# A nanobody against a DUF309 domain-containing protein from Bacillales

The surface covered by the nanobody was mostly helical, with a few loop residues. On this face of the target, a DUF309 domain-containing protein from Bacillales, acidic side chains and lysines lay among aromatic rings, glutamines and leucines.

Target sequence: MQRKYPEEYYQFFKKFNEGEYYECHDLLEEIWMIDKQNKFLQGLLQVAVAIYHFQTGNISGSRLLFHSAYKYLQPYRPKYWDLDLEPVIAYIEKALTYLPEEKRITIEEVKKINFPIVKLHLDEGE

Starting nanobody: DVQLVESGGGLVQPGGSLRLSCAASESSISGKLMAWYRQGPGEQRELVAVIDSAGSADYADSVKGRFTISRDNAKNMVYLLMSNLRPEDTAVYYCNRLEAGPWGQGTQVTVSS

In silico complex, binder last:
Amino acid sequence: MQRKYPEEYYQFFKKFNEGEYYECHDLLEEIWMIDKQNKFLQGLLQVAVAIYHFQTGNISGSRLLFHSAYKYLQPYRPKYWDLDLEPVIAYIEKALTYLPEEKRITIEEVKKINFPIVKLHLDEGE
Amino acid sequence: DVQLVESGGGLVQPGGSLRLSCAASESSISGKLMAWYRQGPGEQRELVAVIDSAGSADYADSVKGRFTISRDNAKNMVYLLMSNLRPEDTAVYYCNRLEAGPWGQGTQVTVSS
């Protein structure tokens, strides 16, 4: 039985929820190779990459990507491709409040921040 | 793997302009999110611009309105047009696939009178 969406879409959520944000880079890019105007998938990738930039101490990069993702996902609210975007938008807003003022911090300083975590799940039952 | 070579840096006066180039090889940049980073003296790399697969861009606040990222997928190139340059823009500039894959050697931009 064929799944409703490309396999890479489901794999993205698996990796995202496992905290494997670096691994998310390639997954959604393979989907939008045939629809380069697809801002939804690019916004989703930018959430994962924003978290990764935070984890490596790149705060200014994290902030830029969270703001970009916020902008990209707005037209798709409240729900698109069976993903409820309200939790995603809320997460971005919360995450931005945890980013320190510095452009970059050390890995040891990153570890001291209780950065918010979100798990994303498709609502395929509706 | 995408291999990236930056060029176009140099010495420029404040208020001047430069155009940086990023030549990609081994793989196409088509469909990939591409970015420019910079690393100032004594600093770590910072993300300054990102461009999506369709050519839409976002910028760090420090460069907004002065820098323009662009891409030419047919030539496998990414560009950074820098205008109204300031001494604080002095850095080694790198392009990259959002911190995915290897970094090039970068290209030095020095803004000094």

All structures and binding outcomes here were computed, with no experiment behind them. Numbering runs sequentially along each chain, not by an antibody scheme. Every replacement was in the nanobody, and each mutant was built on and compared with the reference, the best design so far.

## Leucine 33 to isoleucine, alanine 100 to glycine

Leu33 in CDR1 lay against target Trp32, Gln42 and Gln46, and Ala100 in CDR3 against target His25. With these replacements, binding was expected to stay about level, and the reference stood. Ile33 kept the tryptophan and Gln42, while Gly100 only grazed target Tyr22. A similarly sized aliphatic side chain apparently sufficed at 33.

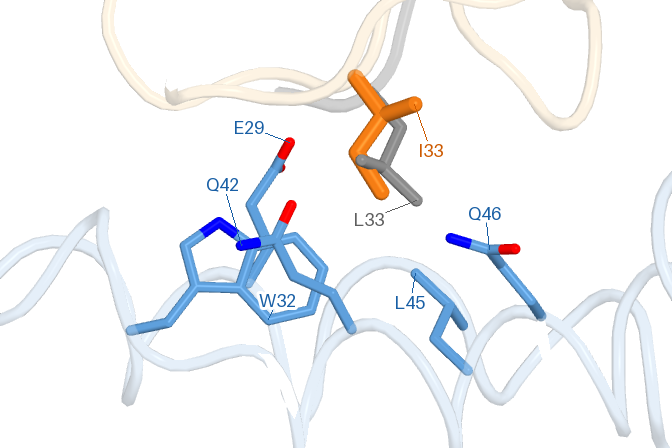
Leucine 33 to isoleucine near target Trp32, Gln42 and Gln46, with the old side chain gray, the new one orange and target residues blue. Each close-up shows one of several predicted models, with close polar atoms joined by dashes; the description keeps to bonds found in a majority of the models.

## Leucine 98 to valine, glutamate 99 to aspartate

In CDR3, Leu98 touched target Val49 and hydrogen-bonded through its backbone to His25, while Glu99 reached target His53 and Asn58. Placed in the reference, the pair shifted predicted binding sharply downward. Val98 moved to target His53 and Leu65, Asp99 turned to His25, and framework Tyr37 lost its hydrogen bond to His53. The shorter side chains probably could not hold the loop's original position.

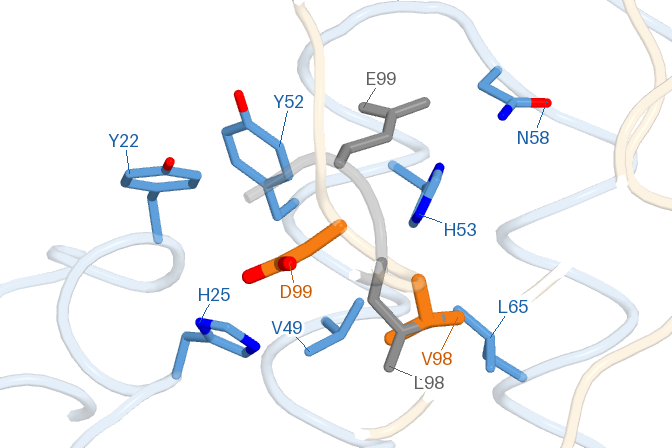
Leucine 98 to valine and glutamate 99 to aspartate near target His25, Val49 and His53.

## Leucine 33 to valine, tyrosine 59 to lysine

Leu33 rested on target Trp32, Gln42 and Gln46, whereas CDR2's Tyr59 scarcely met target Leu64. The mutant's predicted affinity trailed far behind the reference's. It could not be placed on the target with confidence, so no contacts were available to explain the loss.

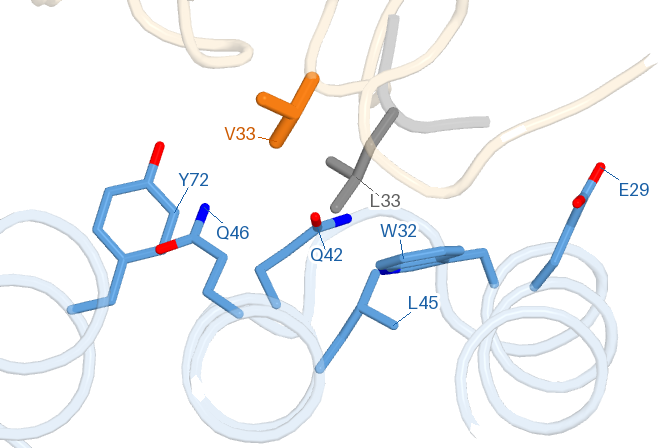
Leucine 33 to valine near target Trp32, Gln42 and Gln46.

## Serine 56 to glycine, aspartate 58 to leucine

In CDR2, Ser56 hydrogen-bonded to target Lys39, and Asp58 engaged target Ser68 and Lys71. The computed verdict was reduced binding. Gly56 made no lasting contact, and Leu58 settled against target Leu64 and Ser68. That packing apparently did not repay the lost polar interactions.

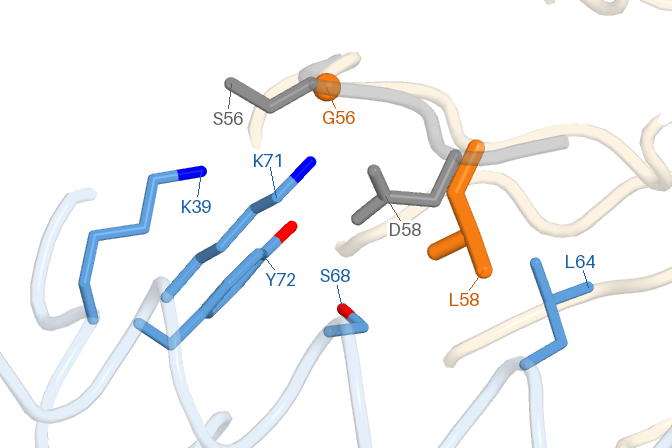
Serine 56 to glycine and aspartate 58 to leucine near target Lys39, Ser68 and Lys71.

## Lysine 32 to threonine, serine 56 to asparagine

Lys32 in CDR1 lay along target Glu29, and Ser56 bonded to target Lys39. These replacements were predicted to disfavor complex formation. Thr32 moved to target Met33, and Asn56 merely brushed Lys39 and Tyr72. Removing a positive charge beside the glutamate, or losing the serine's hydrogen bond, could have been responsible.

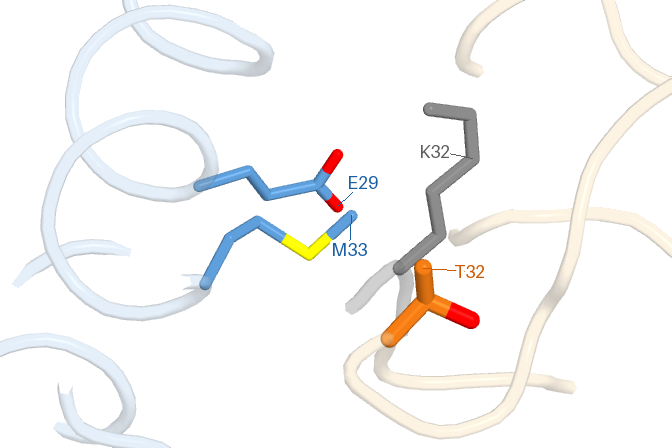
Lysine 32 to threonine near target Glu29 and Met33.

## Valine 50 to methionine, aspartate 52 to tyrosine

In CDR2, Val50 hardly reached target Leu64 and Leu65, while Asp52 formed a salt bridge with target Lys39 and a hydrogen bond with Tyr72. By the model's reckoning, this mutant was a weaker binder than the reference. The pose shifted, with Met50 on target Leu65 and the new tyrosine among target Trp32, Gln42, Leu45 and Gln46. The ring probably displaced the nanobody's Leu33, which lost the tryptophan.

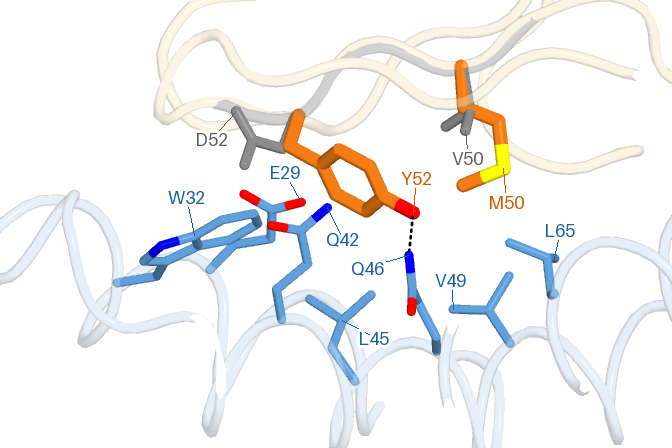
Valine 50 to methionine and aspartate 52 to tyrosine near target Trp32, Gln46 and Leu65, with the old binder laid onto the new pose.

## Glycine 31 to asparagine, alanine 100 to arginine

Gly31 in CDR1 made a backbone hydrogen bond to target Trp32, and Ala100 touched target His25. With these replacements, binding was expected to increase, and the mutant became the reference. Asn31 kept the backbone bond and added packing against target Met33. Arg100 lay on target Tyr22 and His25, bonded to the tyrosine's backbone and formed a salt bridge with Asp26. Its long, cationic side chain seemed well matched to this aromatic, acidic patch, though either replacement could have contributed.

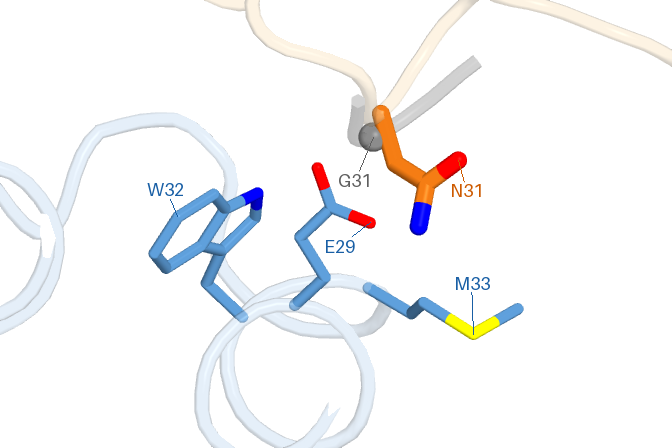
Glycine 31 to asparagine near target Trp32 and Met33.

## Aspartate 52 to proline, glutamate 99 to valine

Asp52 held target Lys39 and Tyr72, and Glu99 now hydrogen-bonded to target Thr56 and Asn58. In the reference, these replacements moved predicted binding steeply downward. Pro52 only packed against the tyrosine, and Val99 nestled among target Tyr22, His25, Tyr52 and His53. Nonpolar contact seemed a poor substitute for the carboxylates' bonds.

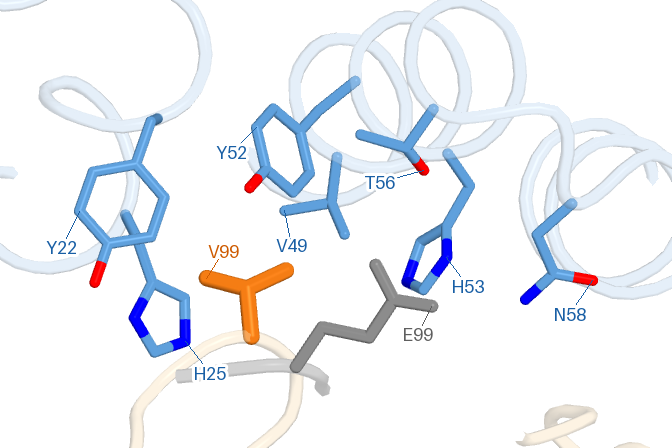
Glutamate 99 to valine near target Tyr52, His53, Thr56 and Asn58.

## Arginine 97 to lysine, glutamate 99 to arginine

Arg97 in CDR3 bridged target Asp26 and Glu29, while Glu99 faced target His53, Thr56 and Asn58. The modelled affinity fell far short of the reference's. Lys97 kept only Glu29, and Arg99 swung over to the same acidic pair. Abandoning the glutamate's site and crowding positive charges together may have strained the loop.

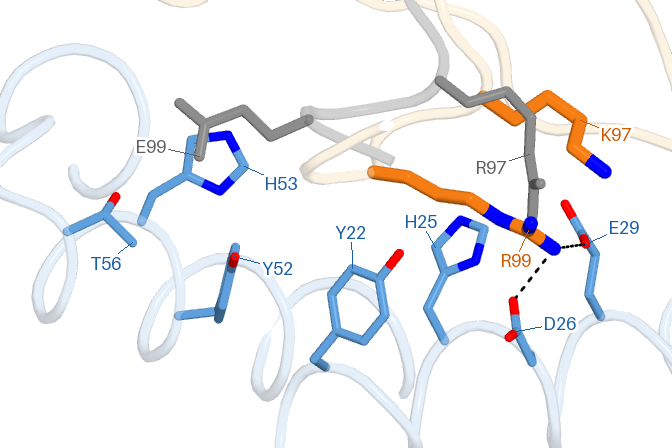
Arginine 97 to lysine and glutamate 99 to arginine near target Asp26, Glu29 and His53.

## Serine 53 to threonine, glycine 101 to asparagine

Ser53 in CDR2 touched target Lys36 and bonded to its backbone, and CDR3's Gly101 skimmed target Tyr22. The predicted verdict was improved binding, and both replacements were carried forward. Thr53 packed against target Trp32 and hydrogen-bonded to Gln42, while Asn101 remained peripheral. Threonine plausibly helped by adding a methyl group while keeping a hydroxyl, but it was not tested alone.

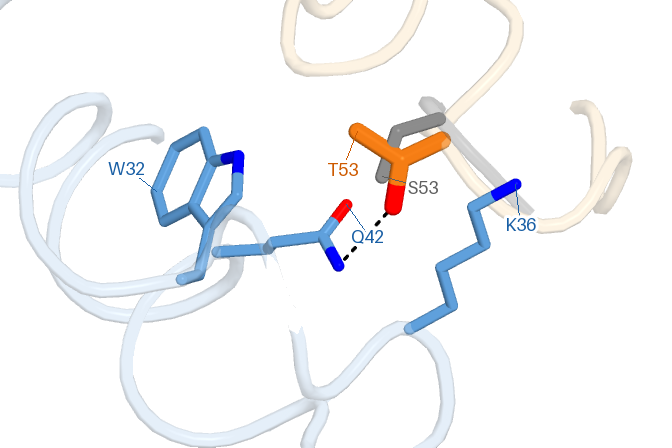
Serine 53 to threonine near target Trp32, Lys36 and Gln42.

## Leucine 33 to tyrosine, arginine 97 to tyrosine

Leu33 sat against target Trp32, Gln42 and Gln46, and Arg97 paired with target Asp26 and Glu29. In the model, these replacements strongly disfavored complex formation. Tyr33 bonded to the target's Gln46 but left Trp32 and Gln42, and Tyr97 simply leaned on target His25. The first ring was probably too bulky, and the second could form no salt bridge.

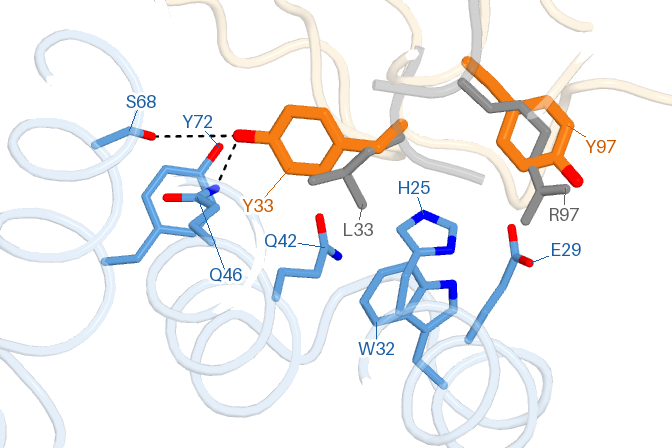
Leucine 33 to tyrosine and arginine 97 to tyrosine near target His25, Trp32 and Gln46.

## Lysine 32 to threonine, glutamate 99 to arginine

Lys32 now formed a salt bridge with target Glu29, and Glu99 bonded to target His53, Thr56 and Asn58. The model judged this mutant a much weaker binder than the reference. Thr32 scarcely reached Glu29, while Arg99 lay against target Tyr52 and His53, its backbone bonding to Tyr22. Both sites gave up polar interactions, which likely explained the drop.

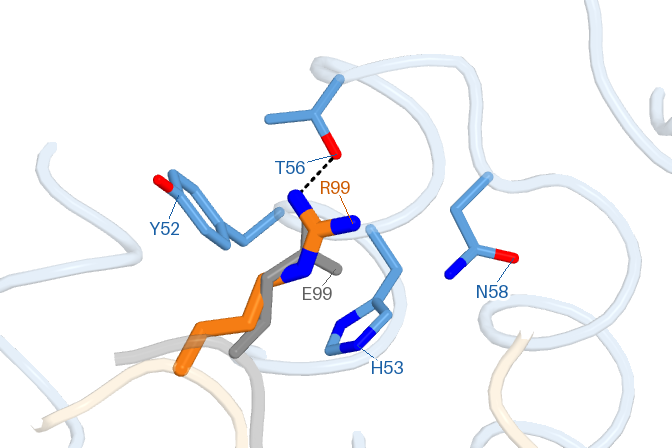
Glutamate 99 to arginine near target Tyr52, His53, Thr56 and Asn58.

## Asparagine 31 to arginine, arginine 97 to tryptophan

Asn31 touched target Trp32, Met33 and the backbone of Glu29, while Arg97 bridged target Asp26 and Glu29. With this pair, binding was expected to decrease. Arg31 kept the asparagine's contacts except the bond to Glu29, and Trp97 lay on target His25 and Glu29. Covering the acidic patch with a neutral ring seemed the likelier cost.

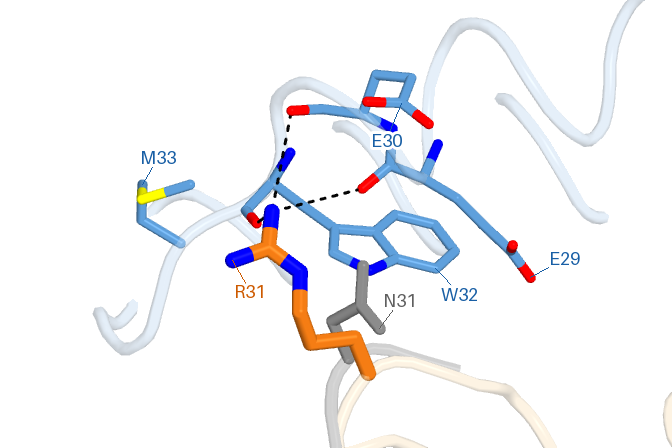
Asparagine 31 to arginine near target Glu29, Trp32 and Met33.

## Threonine 53 to phenylalanine, glutamate 99 to threonine

Thr53 touched target Trp32 and bonded to Gln42, and Glu99 bonded to target His53, Thr56 and Asn58. Introduced into the reference, the pair shifted predicted binding unfavorably. Phe53 packed against target Trp32 and Lys36 without the glutamine bonds, and Thr99 made only glancing contact. The missing hydroxyl at 53 and shorter reach at 99 were both plausible causes.

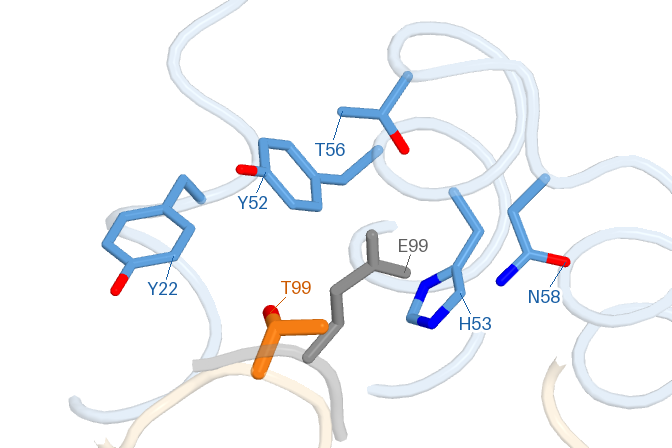
Glutamate 99 to threonine near target His53, Thr56 and Asn58.

## Valine 50 to phenylalanine, aspartate 58 to serine

Val50 fell just short of target Leu64 and Leu65, while Asp58 bonded to target Ser68 and paired with Lys71. The mutant's predicted affinity exceeded that of the reference, which it replaced. Phe50 spread across target Gln46, Leu64, Leu65 and Ser68, whereas Ser58 made little contact. Filling this hydrophobic gap probably outweighed the lost salt bridge, although the replacements were not separated.

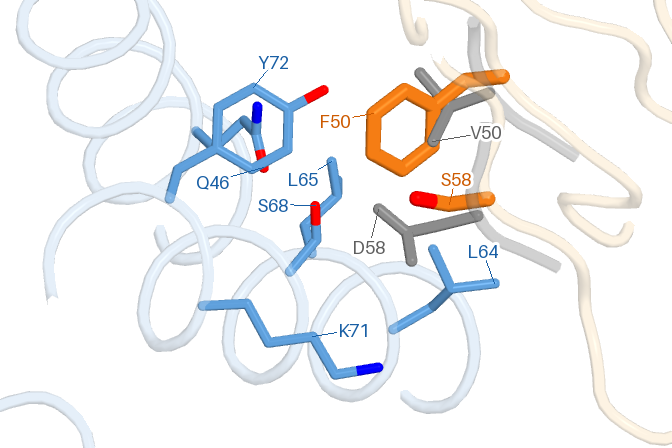
Valine 50 to phenylalanine and aspartate 58 to serine near target Leu64, Leu65, Ser68 and Lys71.

## Arginine 97 to lysine, arginine 100 to methionine

Arg97 bridged target Asp26 and Glu29, and Arg100 engaged target Tyr22, His25 and Asp26. The computed verdict was weaker binding. Lys97 held only the aspartate, and Met100 packed against target Tyr22 and Tyr52 without polar bonds. Neither seemed able to match a guanidinium group's ability to bond to several partners.

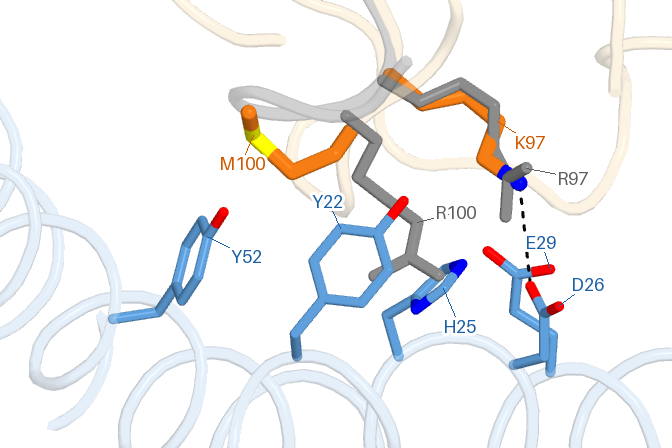
Arginine 97 to lysine and arginine 100 to methionine near target Tyr22, Asp26 and Glu29.

## The final design and what the target favored

The best design, predicted with a confident interface to bind far better than the start, carried Asn31, Phe50, Thr53, Ser58, Arg100 and Asn101.

Final nanobody: DVQLVESGGGLVQPGGSLRLSCAASESSISNKLMAWYRQGPGEQRELVAFIDTAGSASYADSVKGRFTISRDNAKNMVYLLMSNLRPEDTAVYYCNRLERNPWGQGTQVTVSS

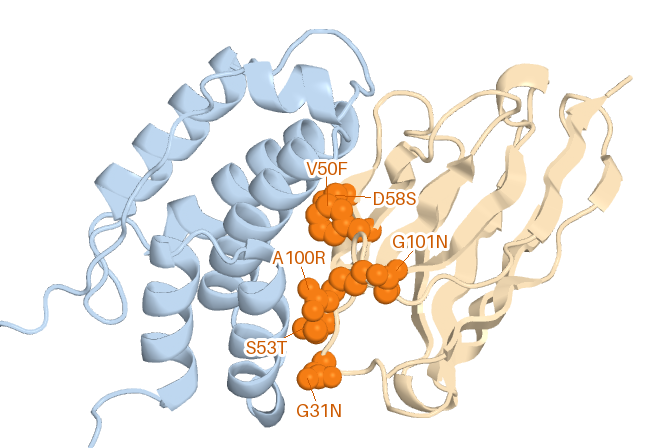
The whole final complex, with the target pale blue, the binder pale orange and side chains that differ from the start as orange spheres.

Because replacements came in pairs, preferences at single positions remained inferences. The predictions favored positive charge facing target Asp26 and Glu29, supplied by the nanobody's Lys32, Arg97 and Arg100. They favored a leucine-sized side chain at 33 and a small hydroxyl-bearing one at 53, around target Trp32 and Gln42. Phenylalanine at 50 suited target Leu64 and Leu65, and Asp52 and Ser56 suited target Lys39. Framework residues Tyr37, Gln44, Arg45, Glu46 and Leu47, never varied, completed the interface.

The predictions argued against bulky rings at 33, 52 or 53 and against replacing Arg97, even with lysine. Every mutant lacking Glu99 also fared worse, although in the final model that residue only packed against target Tyr52 and His53, so its hydrogen bonds may not have been the whole explanation.